Q: The target is UPF0225 protein ENH92_05870 from Pseudomonadota: MNSNLCPCGSKHLFNECCGPIIEGQLTALTAEMLMRSRYSAFVLKDSKYLSLSWHPSTRPLEIDLESEPLEWLGLSVIEARNGGKDDLEGMVKFRARFEHHGKPGELVENSRFIREGERWFYLDGEPPADRSSAKVGRNEPCPCGSGKKYKRCCGG

The starting minibinder is: QSMLELVREMKRIIGFIFPIMYQQLDYIEEELENPEEMDEEDEEYVEELFEYLLKRFEKMFGKFRRQ

The two are predicted to dock like this:
């Protein structure tokens, strides 16, 4: 019944994009397709699919999504390097936006994927090499007026 | 292994899955990379947050620390 657009931001319907991959009717043919399907699985809280798509060498013993009560707001793929149908490895850099307790947040990650046989697996992620935090003094009072240090208030 | 080394490794392992935990580990990493900017309250907060995150991480991924 639900004809919603896929959460992954592809602008295709869910049942024509990540749905069949998550449900096991199709395999992800590229690292990017796997990454998009995993994002959609996070939105749906489908921990079974997240575990199955995680490479066994890095797969957690359990996935705890309940300790992160957040709402996903969108995914943007920034860059994909390798990860095509004929590749054995791929990297996908993306931005995922979310909201946690009314505060917006985002994660930017460069994720590694490997293909074994006909299946892609998520391996691990690396943060961007460049890290910048120099706009407001971290130990200064937060500009919001809370009285807390910036690093423990709006900058945290 | 130092706390900084453990934080960096945990960030690498959890990646996309846990953005709040990732942000908290990033906060700790920045504090530990600038220890001269931490007062005693900062050090206590960092230690408490680290222990919480480590326990959560080990529940999901198994024992992590080595000596």
């Amino acid at each position: 019944m639900n004809s919603n657009l896929c959460p992954c931001g592809s602008k295709h319907l869910f049942n024509e994009c990540c749905g069949p991959i998550i449900e096991g009717q199709l395999t992800a043919l590229t690292a990017e397709m796997l990454m998009r399907s995993r994002y959609s699985a996070f939105v749906l809280k489908d921990s079974k699919y997240l575990s199955l798509s995680w490479h066994p060498s890095t797969r957690p013993l359990e996935i705890d999504l309940e300790s992160e009560p957040l709402e996903w707001l969108g995914l943007s793929v920034i860059e994909a390097r390798n990860g095509g149908k004929d590749d054995l490895e791929g990297m996908v850099k993306f931005r995922a936006r979310f909201e946690h307790h009314g505060k917006p947040g985002e994660l930017v990650e460069n994720s590694r994927f490997i293909r074994e046989g006909e299946r892609w697996f998520y391996l691990d992620g690396e943060p961007p090499a460049d890290r910048s935090s120099a706009k407001v003094g971290r130990n200064e009072p937060c500009p919001c007026g809370s009285g807390k240090k910036y690093k423990r208030c709006c900058g945290g | 292994q130092s706390m900084l080394e453990l934080v960096r490794e945990m960030k690498r392992i959890i990646g996309f899955i846990f953005p709040i935990m990732y942000q908290q580990l990033d906060y700790i990493e920045e504090e530990l990379e600038n220890p001269e900017e931490m007062d005693e309250e900062d050090e206590e907060y960092v230690e408490e947050l680290f222990e919480y995150l480590l326990k959560r991480f080990e529940k999901m991924f198994g024992k992590f620390r080595r000596q």

A: Every structure and outcome here is a computed prediction, not an experimental measurement.

Q: The first step is p.Ile14Met, at a binder position in helix 1 with no steady target contact. Would it be worth keeping?

A: Not especially; predicted binding barely changes. Met14 also makes no lasting contact, which probably explains the indifference, although binder Phe18 stops resting against target Glu68. The starting design remains the parent, the best design so far.

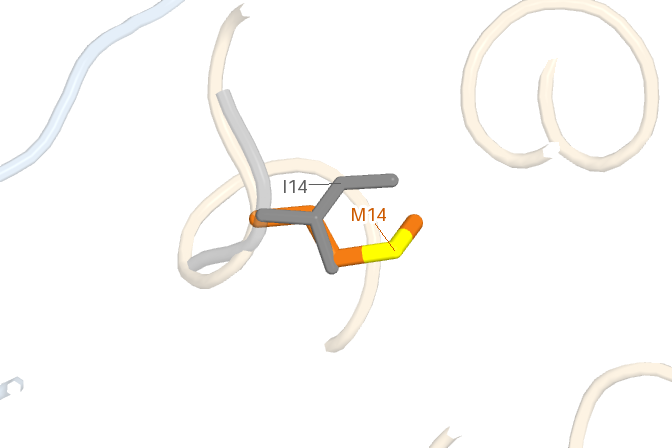
The site of p.Ile14Met, old side chain gray and new orange, with no target residue (blue in other close-ups) near enough to draw. Only one of the repeated predictions is pictured each time, with dashes for its possible hydrogen bonds; the text goes by what most predictions agree on, which may be fewer bonds.

Q: In helix 2, binder Gln23 grazes the target, while Glu30 and Glu33 form salt bridges with target Arg138 and Arg131. Is a variant with p.Gln23Asn, p.Glu30Gln and p.Glu33Asn going to bind worse?

A: Yes, far worse in the prediction, with no reliable binding pose. Neutralizing acids that face arginines is a plausible cause, but no mutation is isolated.

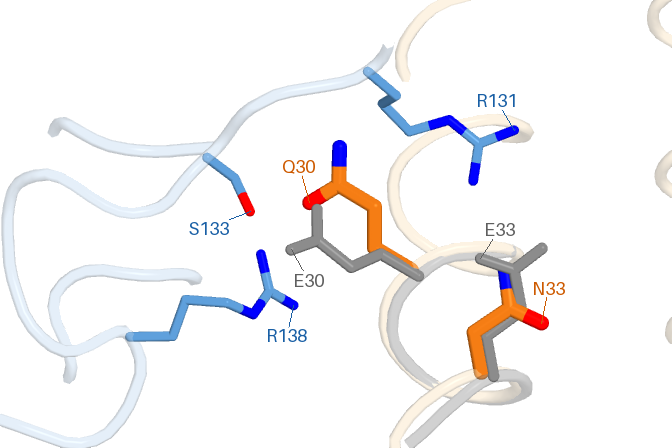
Mutations p.Glu30Gln and p.Glu33Asn, overlaid on the parent's pose, near target Arg131 and Arg138.

Q: Binder Phe61, in helix 3, lies against target Trp54 and Pro60. Is p.Phe61Asn a neutral change?

A: No, it is predicted to be detrimental, and the binder's placement becomes uncertain. A small polar amide probably cannot replace an aromatic ring against those nonpolar surfaces.

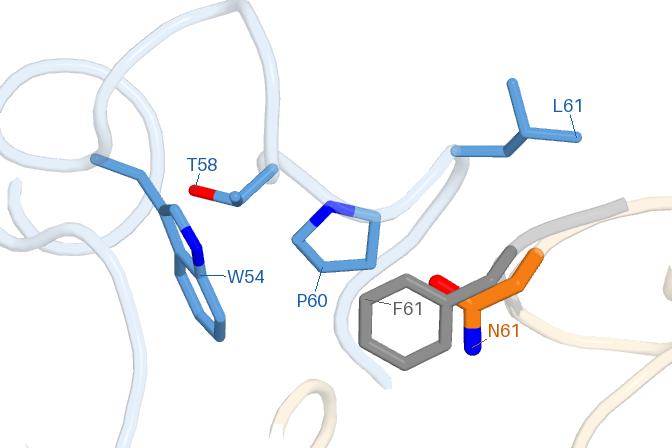
Mutation p.Phe61Asn beside target Trp54 and Pro60.

Q: Binder Glu41, in helix 3, pairs with target Arg152. Say we engineer in p.Glu41Lys. Gain, loss, or no real change?

A: No real change in predicted binding, so the parent stays. Lys41 only brushes Arg152, and binder Asp42 gains packing against target Lys149. Tolerance of a charge reversal suggests this salt bridge is dispensable.

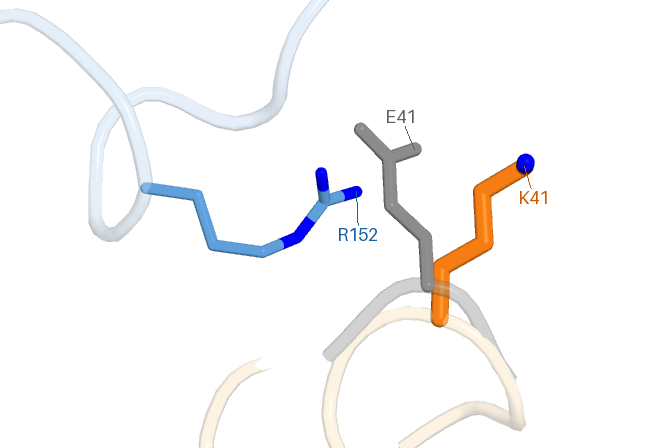
Mutation p.Glu41Lys beside target Arg152.

Q: Binder Phe16, in the loop before helix 2, touches target Tyr39, Phe42, Phe94 and Leu107. Binder Ile20 meets target Glu68, Leu70, Phe98 and His100, and binder Lys59 pairs with target Glu62. Would p.Phe16Gly, p.Ile20Leu and p.Lys59Arg be worth keeping?

A: Yes, predicted binding improves, and this becomes the parent. Gly16 gives up the ring's packing but keeps a backbone hydrogen bond to target Glu109. Leu20 retains the old contacts except Phe98, and Arg59 bridges to target Asp64 as well as Glu62. Arginine's broad charged group may suit that acidic stretch, though the credit cannot be divided.

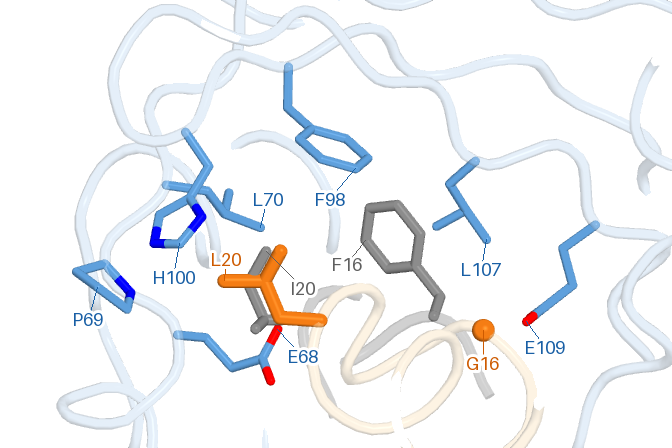
Mutations p.Ile20Leu and p.Phe16Gly among target Glu68, Leu70, His100, Leu107 and Glu109.

Q: Binder Phe18, in the same loop, rests on target Ile63 and Glu68. Binder Asp26 pairs with target Arg131, and binder Tyr45 leans on target Arg152. Will p.Phe18Tyr, p.Asp26Ser and p.Tyr45Phe make binding worse?

A: Yes, it is predicted to be far worse, and no dependable pose emerges. Burying a hydroxyl at position 18 or removing the charge at 26 could be responsible.

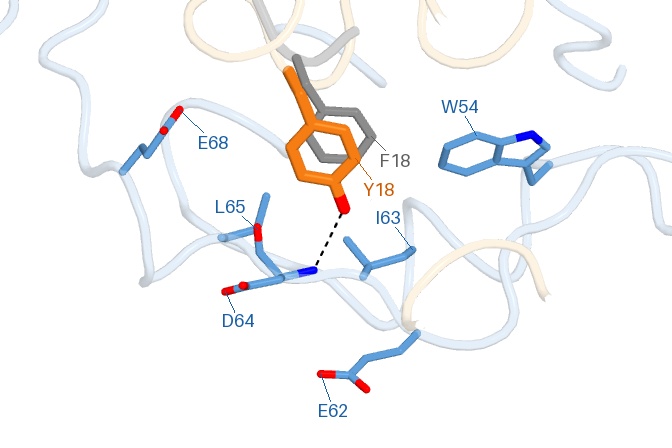
Mutation p.Phe18Tyr near target Ile63 and Glu68.

Q: In the binder's loops, Ile17 sits against target Phe42, Trp54 and Tyr122, and Asp39 pairs with target Lys149. Is combining p.Ile17Met, p.Phe18Asn and p.Asp39Glu neutral?

A: No, it is computed to be highly detrimental, leaving the pose unresolved. Losing the Phe18 ring against target Ile63 is one possible reason.

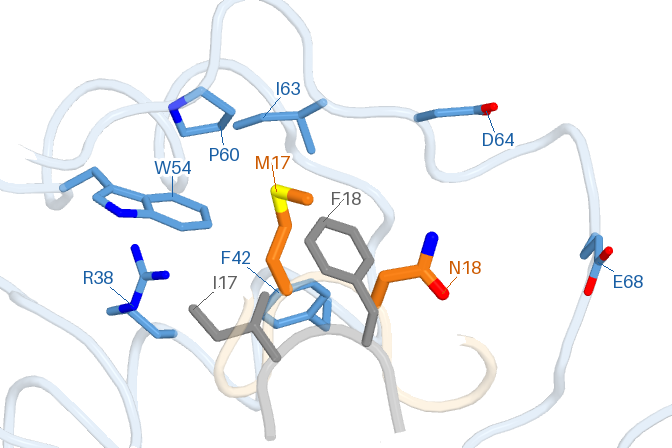
Mutations p.Ile17Met and p.Phe18Asn near target Phe42, Trp54, Ile63 and Glu68.

Q: Say we replace those same packing residues at 17, 18 and 45 through p.Ile17Glu, p.Phe18Thr and p.Tyr45Ser. Gain, loss, or no real change?

A: A large predicted loss, without a trustworthy pose. Aromatic packing is removed while a charge enters a largely aromatic site, and either might be costly.

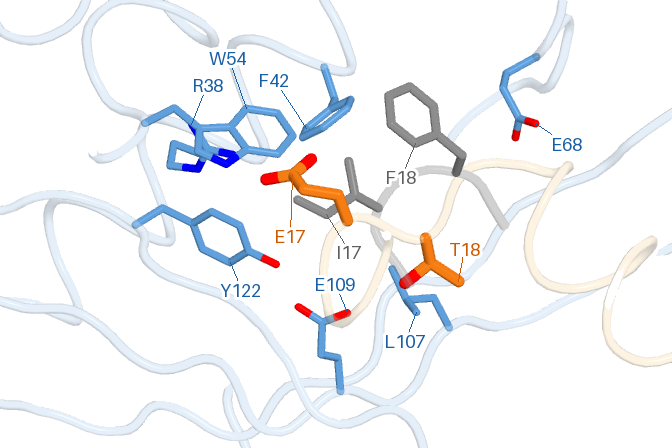
Mutations p.Ile17Glu and p.Phe18Thr, overlaid on the parent's pose, near target Phe42, Trp54 and Glu68.

Q: Binder Gly16 bonds through its backbone to target Glu109, and binder Glu31 pairs with target Arg138 and Lys151. Would p.Gly16Lys and p.Glu31Gln, together with p.Phe18Met, be worth adopting?

A: No, predicted binding declines sharply, and the binder cannot be placed with confidence. Every variant lacking Phe18 has fared badly, which suggests its ring matters, though it never changes alone.

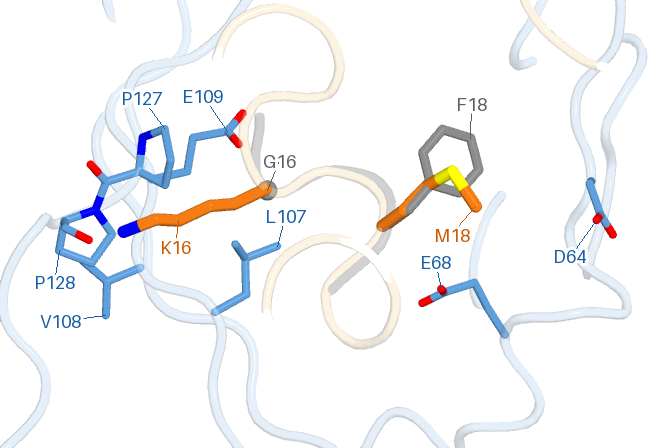
Mutations p.Gly16Lys and p.Phe18Met, overlaid on the parent's pose, near target Glu68, Leu107 and Glu109.

Q: Binder Pro19 starts helix 2, nestled against target Leu70, Trp72 and Phe98. Is p.Pro19Asn going to bind worse, combined with p.Ile17Val at the aromatic site and p.Glu41Ser opposite target Arg152?

A: Yes, far worse by prediction, with no settled pose. Since position 41 has tolerated a charge reversal, suspicion falls on losing proline's rigid nonpolar ring or shortening residue 17.

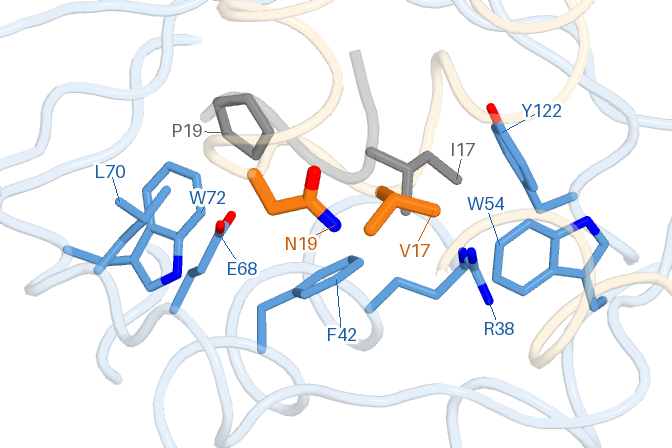
Mutations p.Ile17Val and p.Pro19Asn near target Phe42, Trp54, Leu70 and Trp72.

Q: Binder Gln23 and Tyr52 skim target Phe98 and Ser67, respectively, while binder Arg59 pairs with target Glu62 and Asp64. Are p.Gln23Tyr, p.Tyr52Trp and p.Arg59Phe neutral together?

A: No, they are predicted to be strongly detrimental. Tyr23 reaches target Gly156, Trp52 presses on Ser67, and Phe59 touches Glu62 and Asp64 without balancing their charge. The added packing apparently cannot make up for the lost salt bridges, though bulk elsewhere may also hurt.

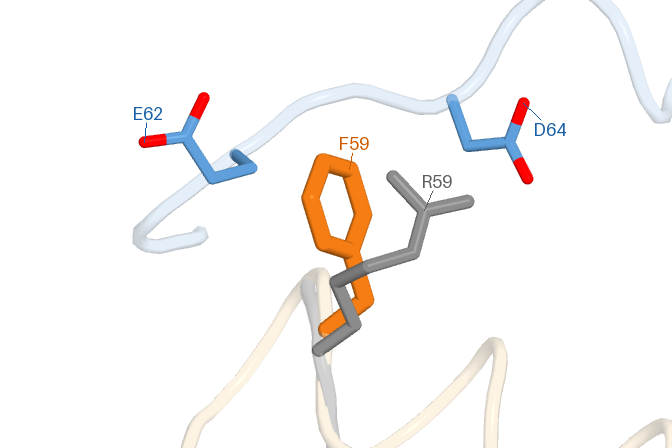
Mutation p.Arg59Phe beside target Glu62 and Asp64.

Q: Say we introduce p.Gly16Glu by target Glu109, plus p.Glu31Pro and p.Glu41Asp, replacing acids paired with target Arg138, Lys151 and Arg152. Gain, loss, or no real change?

A: No real change is predicted, so none is carried forward. Glu16 keeps the backbone bond and touches target Leu107, Pro31 rests on Arg138 without salt bridges, and Asp41 switches to target Lys149. Binder Tyr27 trades target Lys151 and Arg152 for Val136 and Tyr150. Gains and losses may roughly cancel.

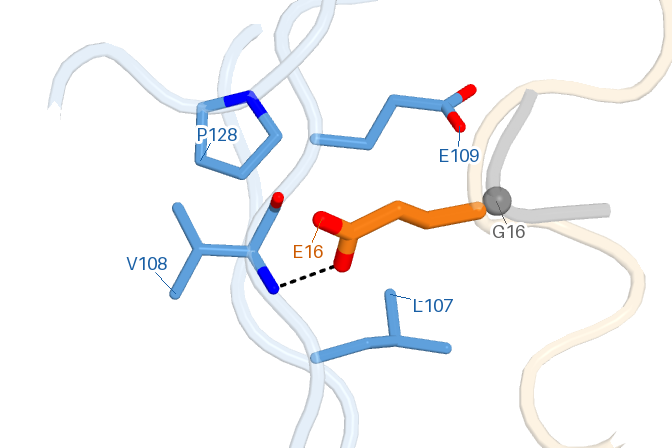
Mutation p.Gly16Glu near target Leu107 and Glu109.

Q: Binder Pro19 sits by target Trp72, binder Tyr22 touches target Pro127, and binder Glu30 pairs with target Arg138. Would p.Pro19Asn, p.Tyr22Ile and p.Glu30Asp, all in helix 2, be worth keeping?

A: No, modelled binding falls steeply, and no clear pose remains. The recurrence of p.Pro19Asn points toward the proline, although a shorter acid at 30 might also reach its partner poorly.

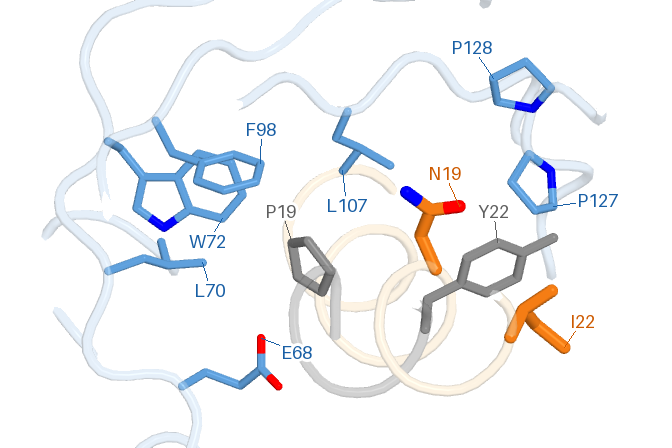
Mutations p.Pro19Asn and p.Tyr22Ile, overlaid on the parent's pose, near target Leu70, Trp72, Phe98 and Pro127.

Q: Binder Leu20 and Met60 combine packing with backbone hydrogen bonds, the former to target Glu68, the latter to target Leu61 and Glu62. Binder Asp42 pairs with target Lys149, Lys151 and Arg152. Will a variant with p.Leu20His, p.Asp42Glu and p.Met60Trp bind worse?

A: Yes, it is expected to bind far worse, and its placement is unreliable. Each mutation reshapes a well-connected residue, so a poor fit at any of them could explain it.

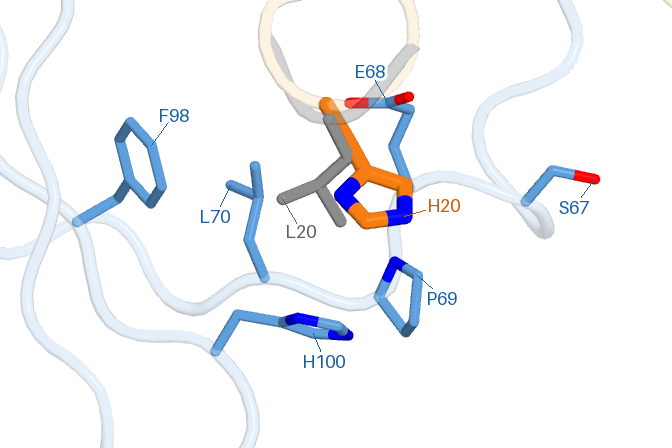
Mutation p.Leu20His, overlaid on the parent's pose, near target Glu68, Leu70 and His100.

Q: Binder Ile17 makes only packing contacts, with target Phe42, Trp54 and Tyr122. Is p.Ile17Asn alone a neutral change?

A: No, it is predicted to be highly beneficial, and it joins the parent. Asn17 keeps that packing and adds hydrogen bonds to target Arg38 and Tyr122. Its compact amide seems to satisfy polar groups that isoleucine cannot. Elsewhere, binder Glu41 gains packing against target Arg152, and binder Tyr22 leaves target Pro127.

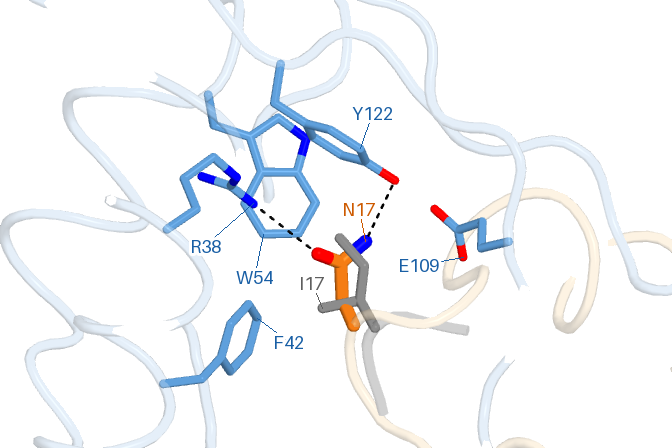
Mutation p.Ile17Asn among target Arg38, Phe42, Trp54 and Tyr122.

Q: Binder Asn34, in the loop after helix 2, has no stable target contact. Say we make p.Asn34Glu. Gain, loss, or no real change?

A: No real change in computed binding, and the parent stands. Glu34 forms a salt bridge with target Lys135, but such pairs often add little when exposed to water, which may apply here.

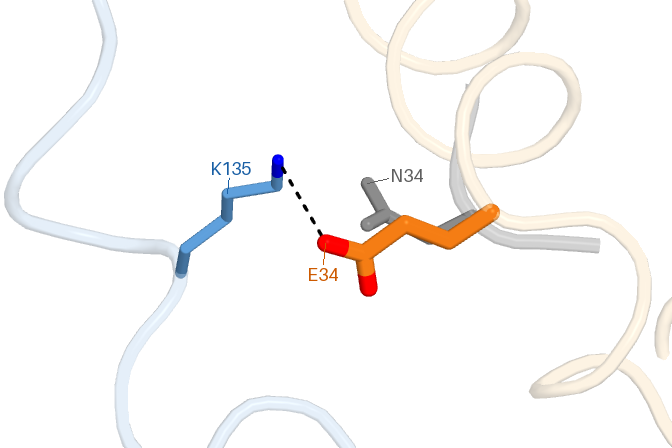
Mutation p.Asn34Glu beside target Lys135.

Q: Binder Gly16 bonds to target Glu109, binder Glu30 now pairs with target Lys135 and Arg138, and binder Glu37 grazes target Asn139 and Lys151. Would p.Gly16Val, p.Glu30Gln and p.Glu37Thr be worth adopting?

A: No, predicted binding declines greatly. The pose shifts, putting Val16 against target Pro60 and Ile63, while Gln30 and Thr37 hold no steady contact. Branched valine may distort the loop in a way glycine and glutamate do not, or the missing charge at 30 may loosen helix 2.

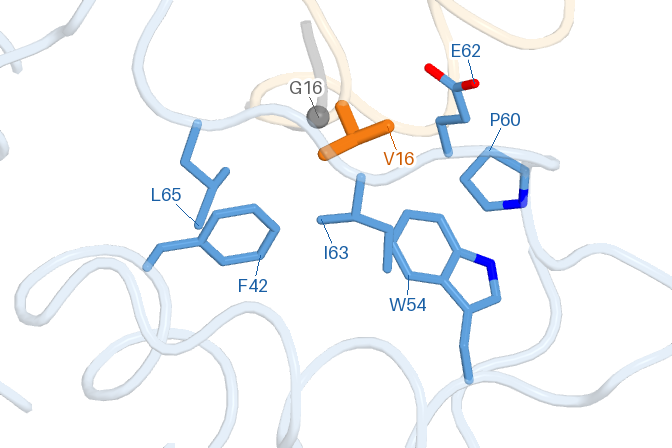
Mutation p.Gly16Val, with the parent overlaid on the variant's pose, near target Pro60 and Ile63.

Q: Binder Pro19 and, lightly, Gln23 touch target Phe98, while binder Met60 lies along target Glu62, Ile63 and Asp64. Are p.Pro19Arg, p.Gln23His and p.Met60Lys going to make binding worse?

A: Yes, far worse in the prediction, with no convincing pose. A long, charged arginine probably fits badly in proline's nonpolar site, though the other mutations may contribute.

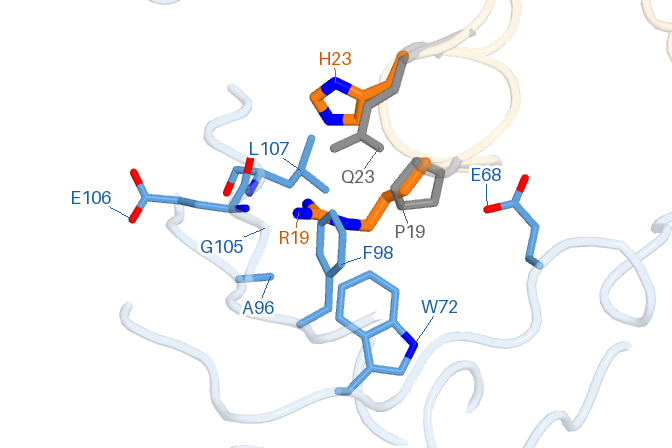
Mutations p.Pro19Arg and p.Gln23His, overlaid on the parent's pose, near target Trp72, Phe98 and Leu107.

Q: Which design comes out best overall?

A: The one carrying p.Phe16Gly, p.Ile17Asn, p.Ile20Leu and p.Lys59Arg, which has a confidently modelled interface and is predicted to bind far better than the start: QSMLELVREMKRIIGGNFPLMYQQLDYIEEELENPEEMDEEDEEYVEELFEYLLKRFERMFGKFRRQ

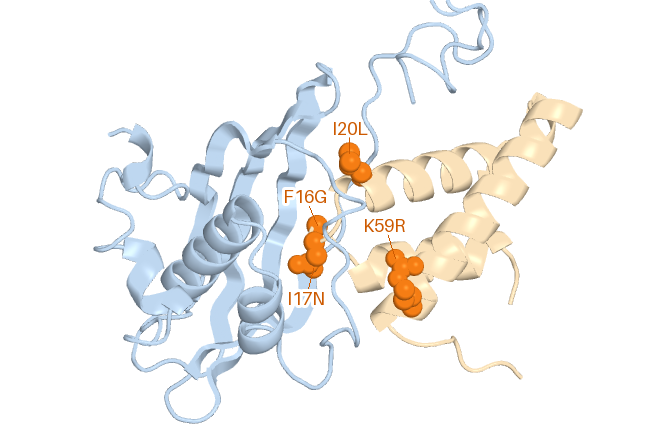
The whole final complex, target pale blue and binder pale orange, with side chains that differ from the start as orange spheres.

Q: What does this target want from a binder?

A: The predictions favor an interface built around binder residues 16 to 20. The clearest preference is for Asn17, a small neutral amide that packs against aromatic rings while hydrogen bonding to target Arg38 and Tyr122. Combined mutations suggest keeping the Phe18 ring, rigid Pro19 and an aliphatic residue at 20. Position 16 accepts glycine or glutamate with its backbone bond intact.

In helix 3, they favor a nonpolar ring at 61 and, less certainly, Met60 and a positive residue at 59 facing target Glu62 and Asp64. Binder acids at 26, 30 and 42 complement the target's basic stretch from Arg131 to Arg152 and seem worth preserving, whereas the single mutations at 14, 34 and 41 matter little.

The predictions argue against asparagine at 61 and against combinations that replace Phe18 or Pro19, alter Glu30, or remove the charge at 59.